A site that mixes helix with strand poses two chemical problems at once. On this DUF7718 domain-containing protein, a helix presents hydrophobic side chains among glutamates that are costly to bury, while a neighboring strand offers backbone groups whose hydrogen bonds demand close alignment.

Target sequence: MEKKKGKIVVSDGAIIHWEKEFAGRPPKMVGFSVSLVASGLKGGPCVWRADTSHGFAHEHQEWNGLRIPLRGKDYNKLYENCLEKISENHRRYMELFKEKRQEK

Starting nanobody (VHH): EVQLVESGGGLVQPGRSLTLSCAASGFELAQNRMGWYRQAPGKQRELVAAILFRKTTYADSVKGRFTISRDNAKNSIYLQMNSLRPEDTALYYCARSQSLSRLGKMDVWGQGTQVTVSS

Predicted structure:
């Protein structure tokens, strides 16, 4: 079983931290984690993430605490869809998180 | 080692078609913003086409004539160039950025492949 990790810059103040897990011959992705880190906010919080930690892919909306299943079995496609979702929504996600933080 | 290798350039007559290929090694291009750039003698290098996930963009001068595409299995991008004109003559470069931002710099470049459109 092989694990890889890295970072992807999304925009000013937004960074993705990703991890992938591979098994078998030939190697197949059997797990992943993608976290949107708002490096422009105090503390660099994770505001949204997706992972496969319970045997299926799901996203976490950190501003409201919801966990939402992601449909599909092809982890390569699901991972790419998560990156695309972040690229389209990261400003909105960070703003929602910032607003929740201020309500406290 | 991260590399981009362009191929498919050549001498073609106006109105003809040509397909450029760019093979990536050392990384998976599907997670990166990829682009085709060109530079004619005495001119600044310009973006021709870019692809990120399902989104594509084109320079106005090539819209409707050029198509960028991606083949993840071959870890390659392509530029289909139709209705070629003499002003398309240039050295064409493949480039990558690890940033998903359009403001992010391209950090890996290929060596270029020459396209010459002439009678």
């Amino acid at each position: 079983m092989e694990k890889k990790k890295g970072k992807i810059v999304v925009s000013d103040g937004a960074i993705i931290h990703w991890e992938k897990e591979f098994a078998g011959r030939p190697p197949k992705m059997v797990g992943f984690s993608v976290s949107l880190v708002a490096s422009g906010l105090k503390g660099g919080p994770c505001v949204w993430r997706a992972d496969t930690s319970h045997g299926f892919a799901h996203e976490h909306q950190e501003w409201n605490g919801l966990r939402i299943p992601l449909r599909g079995k092809d982890y390569n496609k699901l991972y790419e869809n998560c990156l695309e979702k972040i690229s389209e929504n990261h400003r909105r996600y960070m703003e929602l998180f910032k607003e929740k933080r201020q309500e406290k | 080692e991260v590399q981009l290798v362009e191929s498919g350039g050549g001498l073609v007559q106006p109105g003809r078609s040509l397909t450029l290929s760019c093979a990536a090694s050392g990384f998976e291009l599907a997670q990166n913003r990829m682009g085709w750039y060109r530079q004619a003698p005495g001119k600044q290098r310009e973006l021709v086409a870019a692809i990120l996930f399902r989104k594509t963009t084109y320079a106005d001068s090539v819209k409707g004539r050029f198509t960028i595409s991606r083949d993840n299995a071959k870890n390659s991008i392509y530029l289909q160039m139709n209705s070629l004109r003499p002003e398309d003559t240039a050295l064409y470069y493949c480039a990558r950025s690890q940033s998903l931002s359009r403001l992010g710099k391209m950090d890996v470049w290929g060596q270029g492949t020459q396209v010459t459109v002439s009678s």

All structures and binding changes here were computed, and none was measured in the lab. Residues are numbered sequentially along each chain, not by an antibody scheme.

In the starting model, the binder's CDR1 and CDR2 loops met the helix, and CDR3 lay along the strand. Each variant was built on the parent sequence, meaning the best design up to that point, and compared with it.

## Variant 1: Q31I, Q98R

The Q31I/Q98R variant was predicted to lose affinity. In CDR1, Gln31 had hydrogen-bonded to target Tyr79 and packed against it and Leu83, whereas Gln98 in CDR3 only grazed target Ile8 and Val9. The variant could not be placed reliably. Isoleucine cannot make that hydrogen bond, but either substitution could have been responsible.

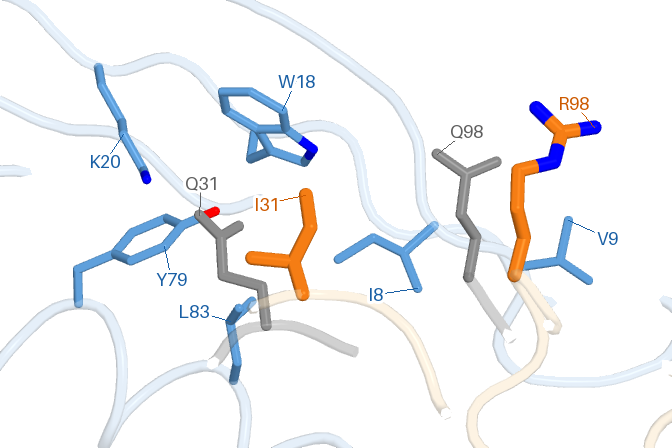
Q31I and Q98R near target Ile8, Val9, Tyr79 and Leu83, with old side chains gray, new ones orange and target residues blue. These views use one predicted model apiece and draw its polar contacts as dashes; a bond that most other predictions lack is treated as absent in the text.

## Variant 2: Q31F, F53R

Q31F with F53R gave a large predicted affinity loss. Phe53 in CDR2 had rested on target Glu80, Leu83 and Glu84. No dependable pose emerged, so nearby acids were apparently not enough to make arginine welcome, although binder Gln31 had been replaced too.

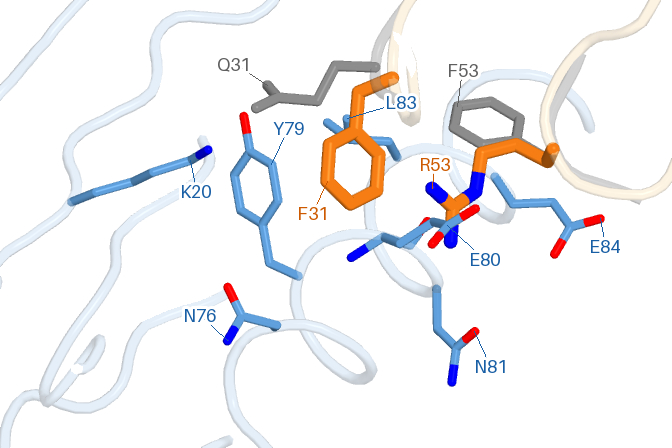
Q31F and F53R, overlaid on the parent's pose, near target Tyr79, Glu80, Leu83 and Glu84.

## Variant 3: Q31F, F53Q, S99D

In mutant Q31F/F53Q/S99D, modelled binding was greatly diminished. Besides altering both helix-facing positions, it put a charge in CDR3 where Ser99 had touched the target's nonpolar Val9. The new contacts were uncertain, and the effects could not be separated.

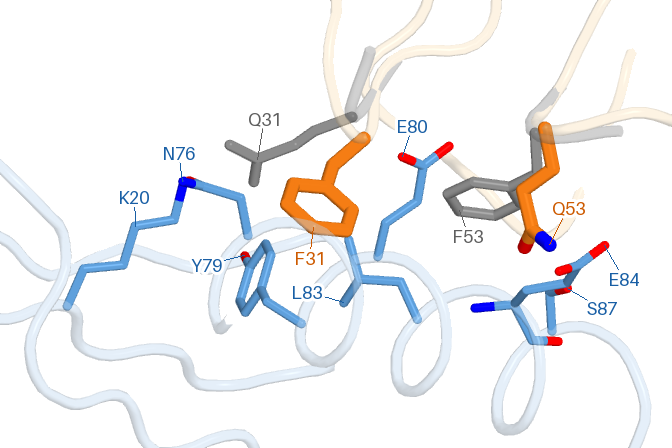
Q31F and F53Q, overlaid on the parent's pose, near target Tyr79, Leu83 and Glu84.

## Variant 4: Q31F, S99T

Binding was computed for Q31F with S99T, and the pair hurt it. Threonine added a methyl group where serine had met target Val9, and phenylalanine removed the amide that bonded to target Tyr79. The latter was the larger chemical change, but no trustworthy structure showed which mattered.

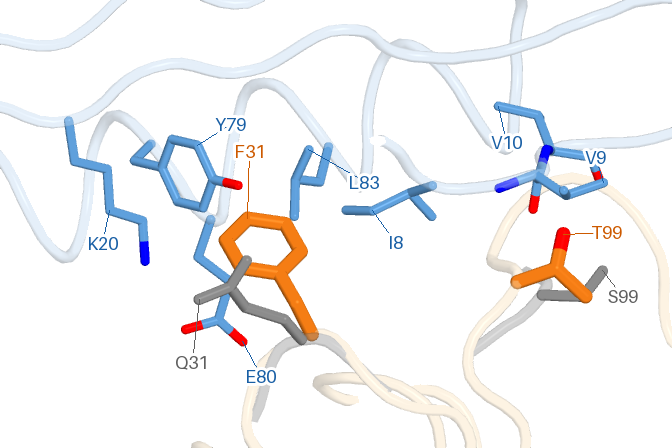
Q31F and S99T, overlaid on the parent's pose, near target Val9, Tyr79 and Leu83.

## Variant 5: L29P, Q31F, Q98R

Engineering in L29P, Q31F and Q98R made the binder a looser predicted partner. Binder Leu29 had no consistent target contact, but proline restricts the backbone and may have distorted CDR1 just as that loop lost its Gln31 amide. The binding geometry remained unresolved.

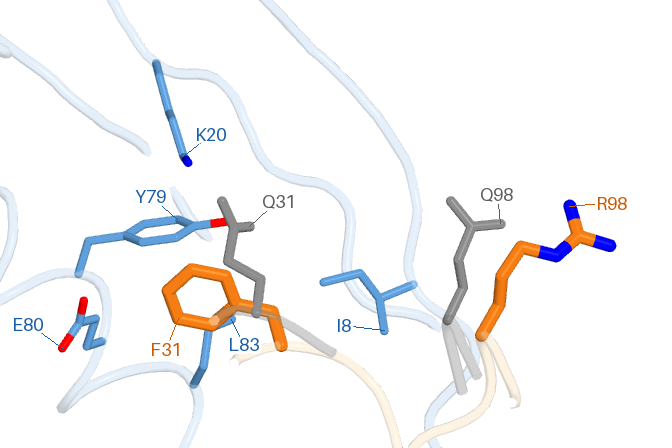
Q31F and Q98R near target Ile8, Tyr79 and Leu83.

## Variant 6: F53N

The F53N variant was predicted to lose much affinity, and it found no convincing pose. This single substitution isolated the binder's ring. A small polar amide probably could not replace its packing on target Leu83 and the aliphatic stems of Glu80 and Glu84.

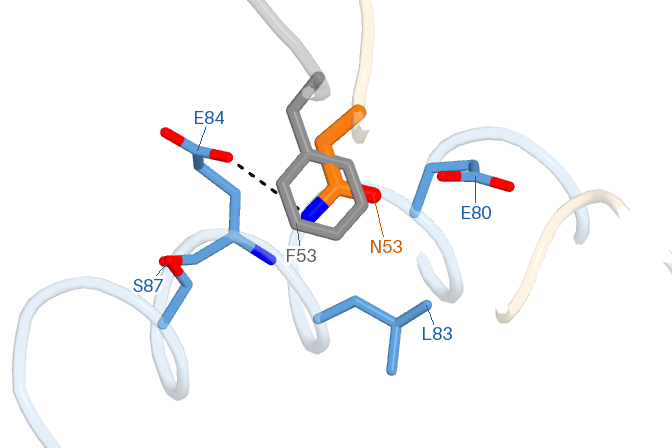
F53N near target Glu80, Leu83 and Glu84.

## Variant 7: F53Y

F53Y led to a predicted affinity loss, with the new contacts undetermined. Tyrosine kept the ring, so aromaticity alone was insufficient. Its hydroxyl may have been crowded or poorly solvated against the target helix.

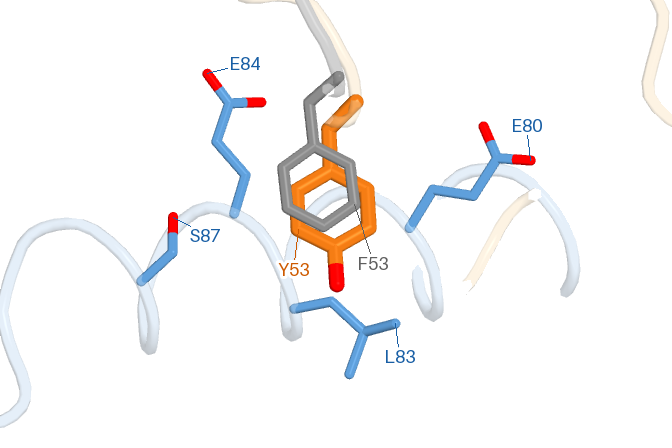
F53Y beside target Glu80, Leu83, Glu84 and Ser87.

## Variant 8: A30G, Q31M, S101I

For mutant A30G/Q31M/S101I, expected binding was diminished. Binder Ala30 had merely brushed target Glu80, while Ser101 in CDR3 had paired with the target's Val10 backbone and packed on Ser11. Without a settled pose, added flexibility, the missing amide and extra bulk beside the strand all remained possible causes.

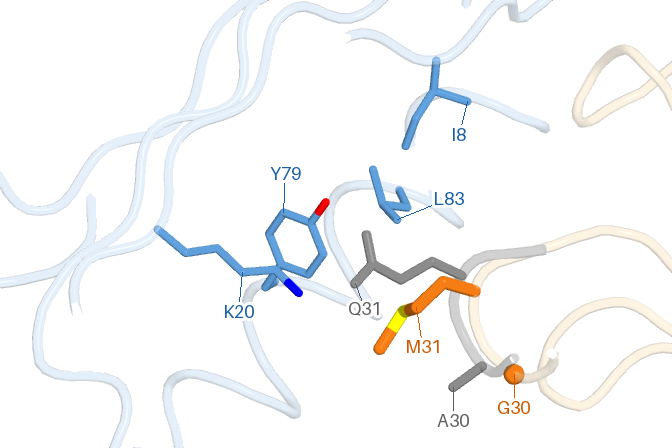
A30G and Q31M near target Ile8, Lys20, Tyr79 and Leu83.

## Variant 9: A30Y, F53T

When binding was modelled for A30Y with F53T, the combination hurt it, and the binder's placement became doubtful. A new ring at the interface's edge apparently did not make up for the one removed from the target's Leu83 patch.

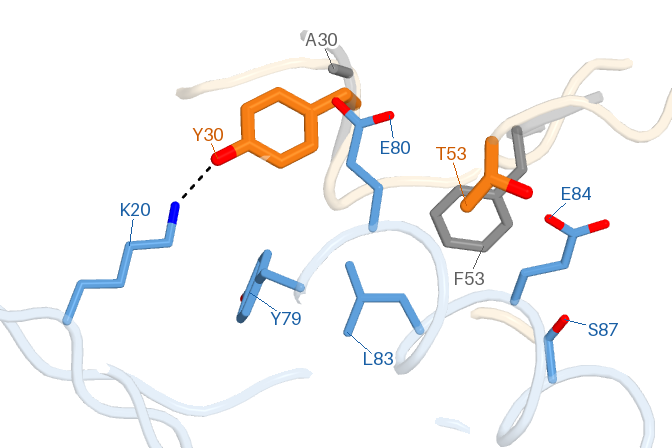
A30Y and F53T near target Tyr79, Glu80, Leu83 and Glu84.

## Variant 10: R54E

With R54E introduced, the target was predicted to find the binder a looser partner. Arg54 in CDR2 had hydrogen-bonded to target Asn81 and formed a salt bridge with Glu84. Reversing the charge probably turned attraction into repulsion, although the glutamate could not be located with confidence.

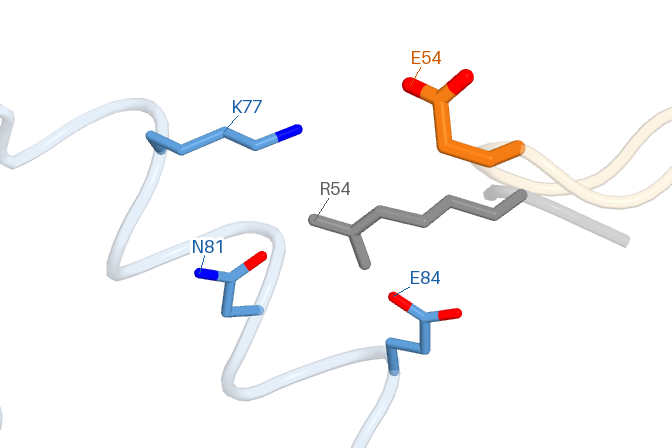
R54E near target Lys77, Asn81 and Glu84.

## Variant 11: Q31M

The Q31M variant was expected to lose affinity, and its pose was unclear. Methionine has roughly glutamine's reach but lacks the amide. This single change therefore suggested that the hydrogen bond to target Tyr79 mattered, consistent with the earlier isoleucine and phenylalanine variants.

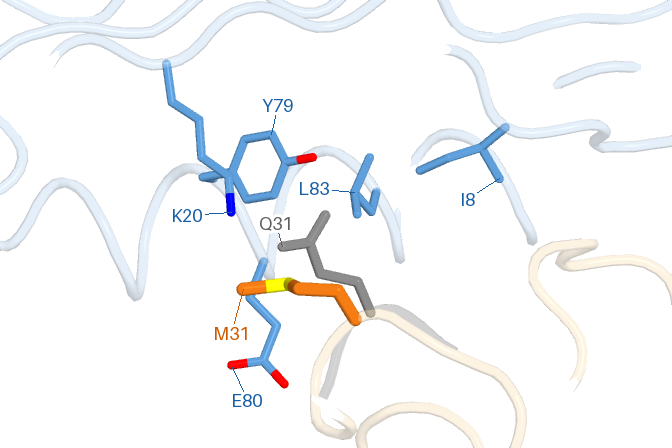
Q31M near target Lys20, Tyr79 and Leu83.

## Variant 12: F53L

F53L brought a predicted affinity loss and no well-defined complex. Leucine preserved hydrophobicity but presumably covered the target's Glu80, Leu83 and Glu84 less well than a flat ring. The starting design remained the parent sequence.

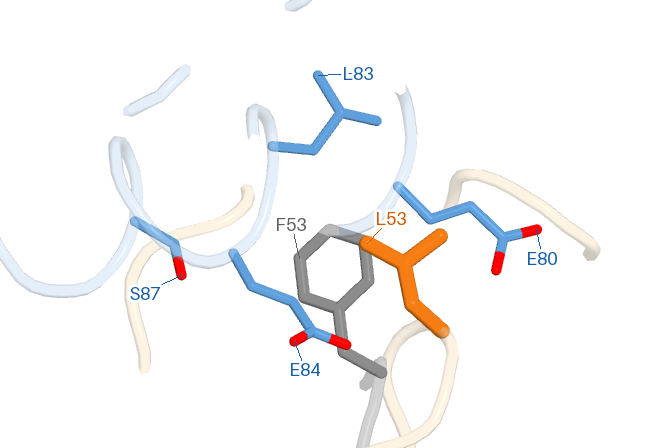
F53L beside target Glu80, Leu83 and Glu84.

## Variant 13: S99R

In mutant S99R, predicted binding was greatly enhanced. Serine had packed on target Val9, whereas arginine only skimmed Val9 through Asp12, contacts too light to explain the gain. However, binder Leu100 and Ser101 both gained hydrogen bonds to the target's Val10 backbone, and Ser101 now packed on that residue, suggesting a better-seated CDR3. This variant became the parent sequence.

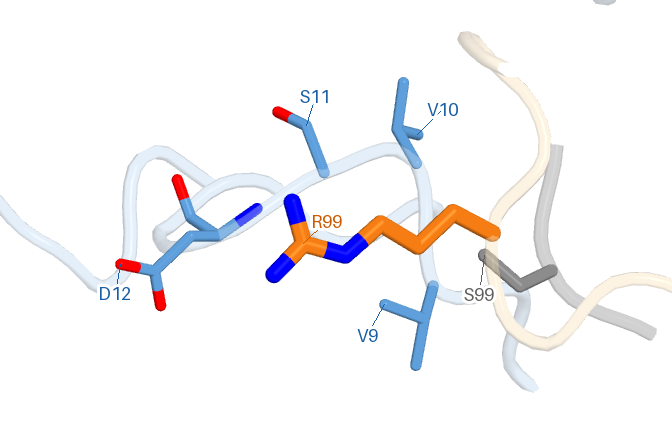
S99R alongside target Val9, Val10, Ser11 and Asp12.

## Variant 14: Q98N, R99Y

Binding was computed for Q98N with R99Y, and together they helped it. Asparagine, like glutamine, hardly reached target Val9. Tyrosine replaced arginine's glancing contacts with packing on target Val9, Val10 and Ser11 and a hydrogen bond to Asp12. Binder Arg54 also gained a salt bridge to target Glu80. Fuller coverage of the strand plausibly contributed, though neither substitution was tested alone. Both were carried forward.

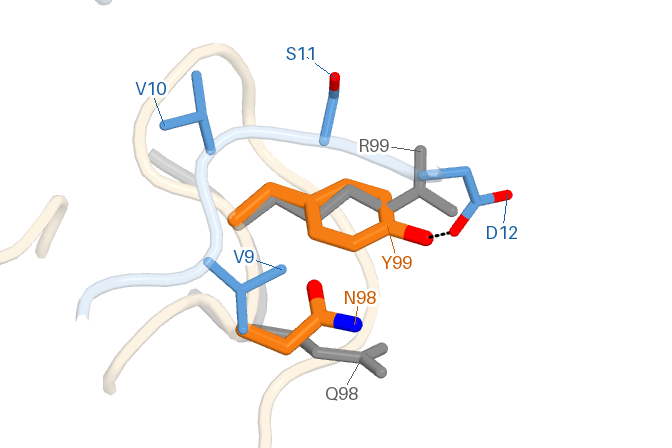
Q98N and R99Y alongside target Val9, Val10, Ser11 and Asp12.

## Variant 15: Y99R, L100I, S101D

Building in Y99R, L100I and S101D made the binder a tighter predicted partner. Arginine gave up tyrosine's valine packing but kept target Ser11 and formed a salt bridge with Asp12, while lying near the target's like-charged Arg91. Isoleucine retained leucine's backbone pairing and its packing on target Ile8 and Ser87, and added packing on Val10.

Aspartate kept serine's backbone pairing with target Val10 and lost the additional hydrogen bond there. It packed on target Val10, Ser11 and His90 and formed a salt bridge with Arg91, possibly easing the repulsion between the arginines. All three substitutions entered the parent sequence, their separate contributions unknown.

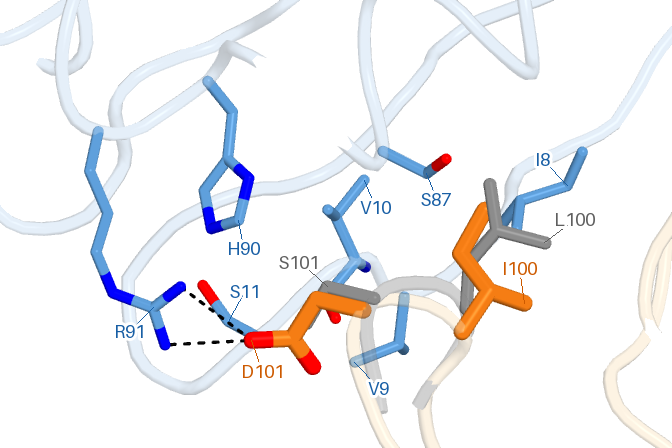
L100I and S101D near target Ile8, Val10, His90 and Arg91.

## Variant 16: Q31F, R99S, D101S

Q31F with R99S and D101S produced a large predicted affinity loss. In the parent sequence, Gln31 had packed on target Ile8, Tyr79 and Leu83 and hydrogen-bonded to Lys20 and Tyr79. Phenylalanine could not supply those bonds, nor could serines form salt bridges with target Asp12 and Arg91. Both loops probably suffered, though no reliable pose showed how.

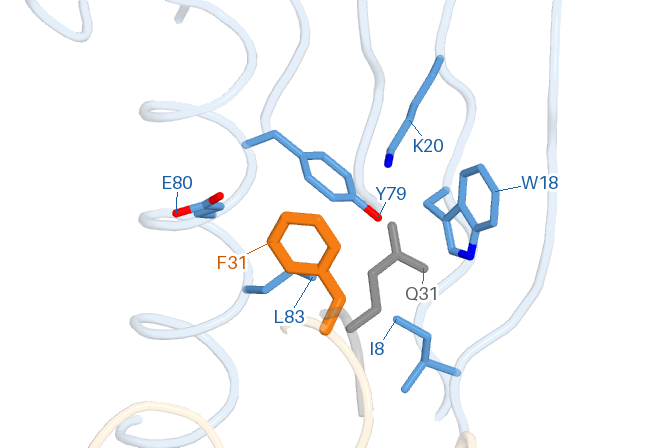
Q31F near target Ile8, Lys20, Tyr79 and Leu83.

## What the predictions favored

Variant 15 was best overall, with predicted binding far better than the start and a confidently modelled interface. Its net substitutions were Q98N, S99R, L100I and S101D.

Final sequence: EVQLVESGGGLVQPGRSLTLSCAASGFELAQNRMGWYRQAPGKQRELVAAILFRKTTYADSVKGRFTISRDNAKNSIYLQMNSLRPEDTALYYCARSNRIDRLGKMDVWGQGTQVTVSS

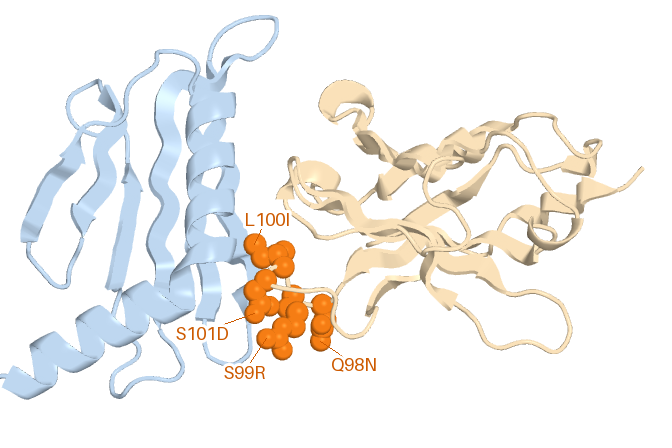
The final complex, with the target pale blue, the binder pale orange and side chains that differ from the start as orange spheres.

Against the helix, the predictions favored a hydrogen-bonding amide at binder position 31, an unsubstituted phenyl ring at 53 and a positive charge at 54. Binder Glu28, Lys55 and framework Arg70 formed salt bridges with target Lys20, Glu88 and Glu80, respectively, but were never varied.

Along the strand, they favored a CDR3 that paired backbone to backbone, with a long side chain at 99 reaching target Asp12. The best combination joined arginine there to a branched hydrophobic residue at 100 and an acid at 101 facing target Arg91. They argued against nonpolar replacements for binder Gln31, an acid at 54, and trading Phe53 for a smaller or more polar side chain, even one as similar as tyrosine.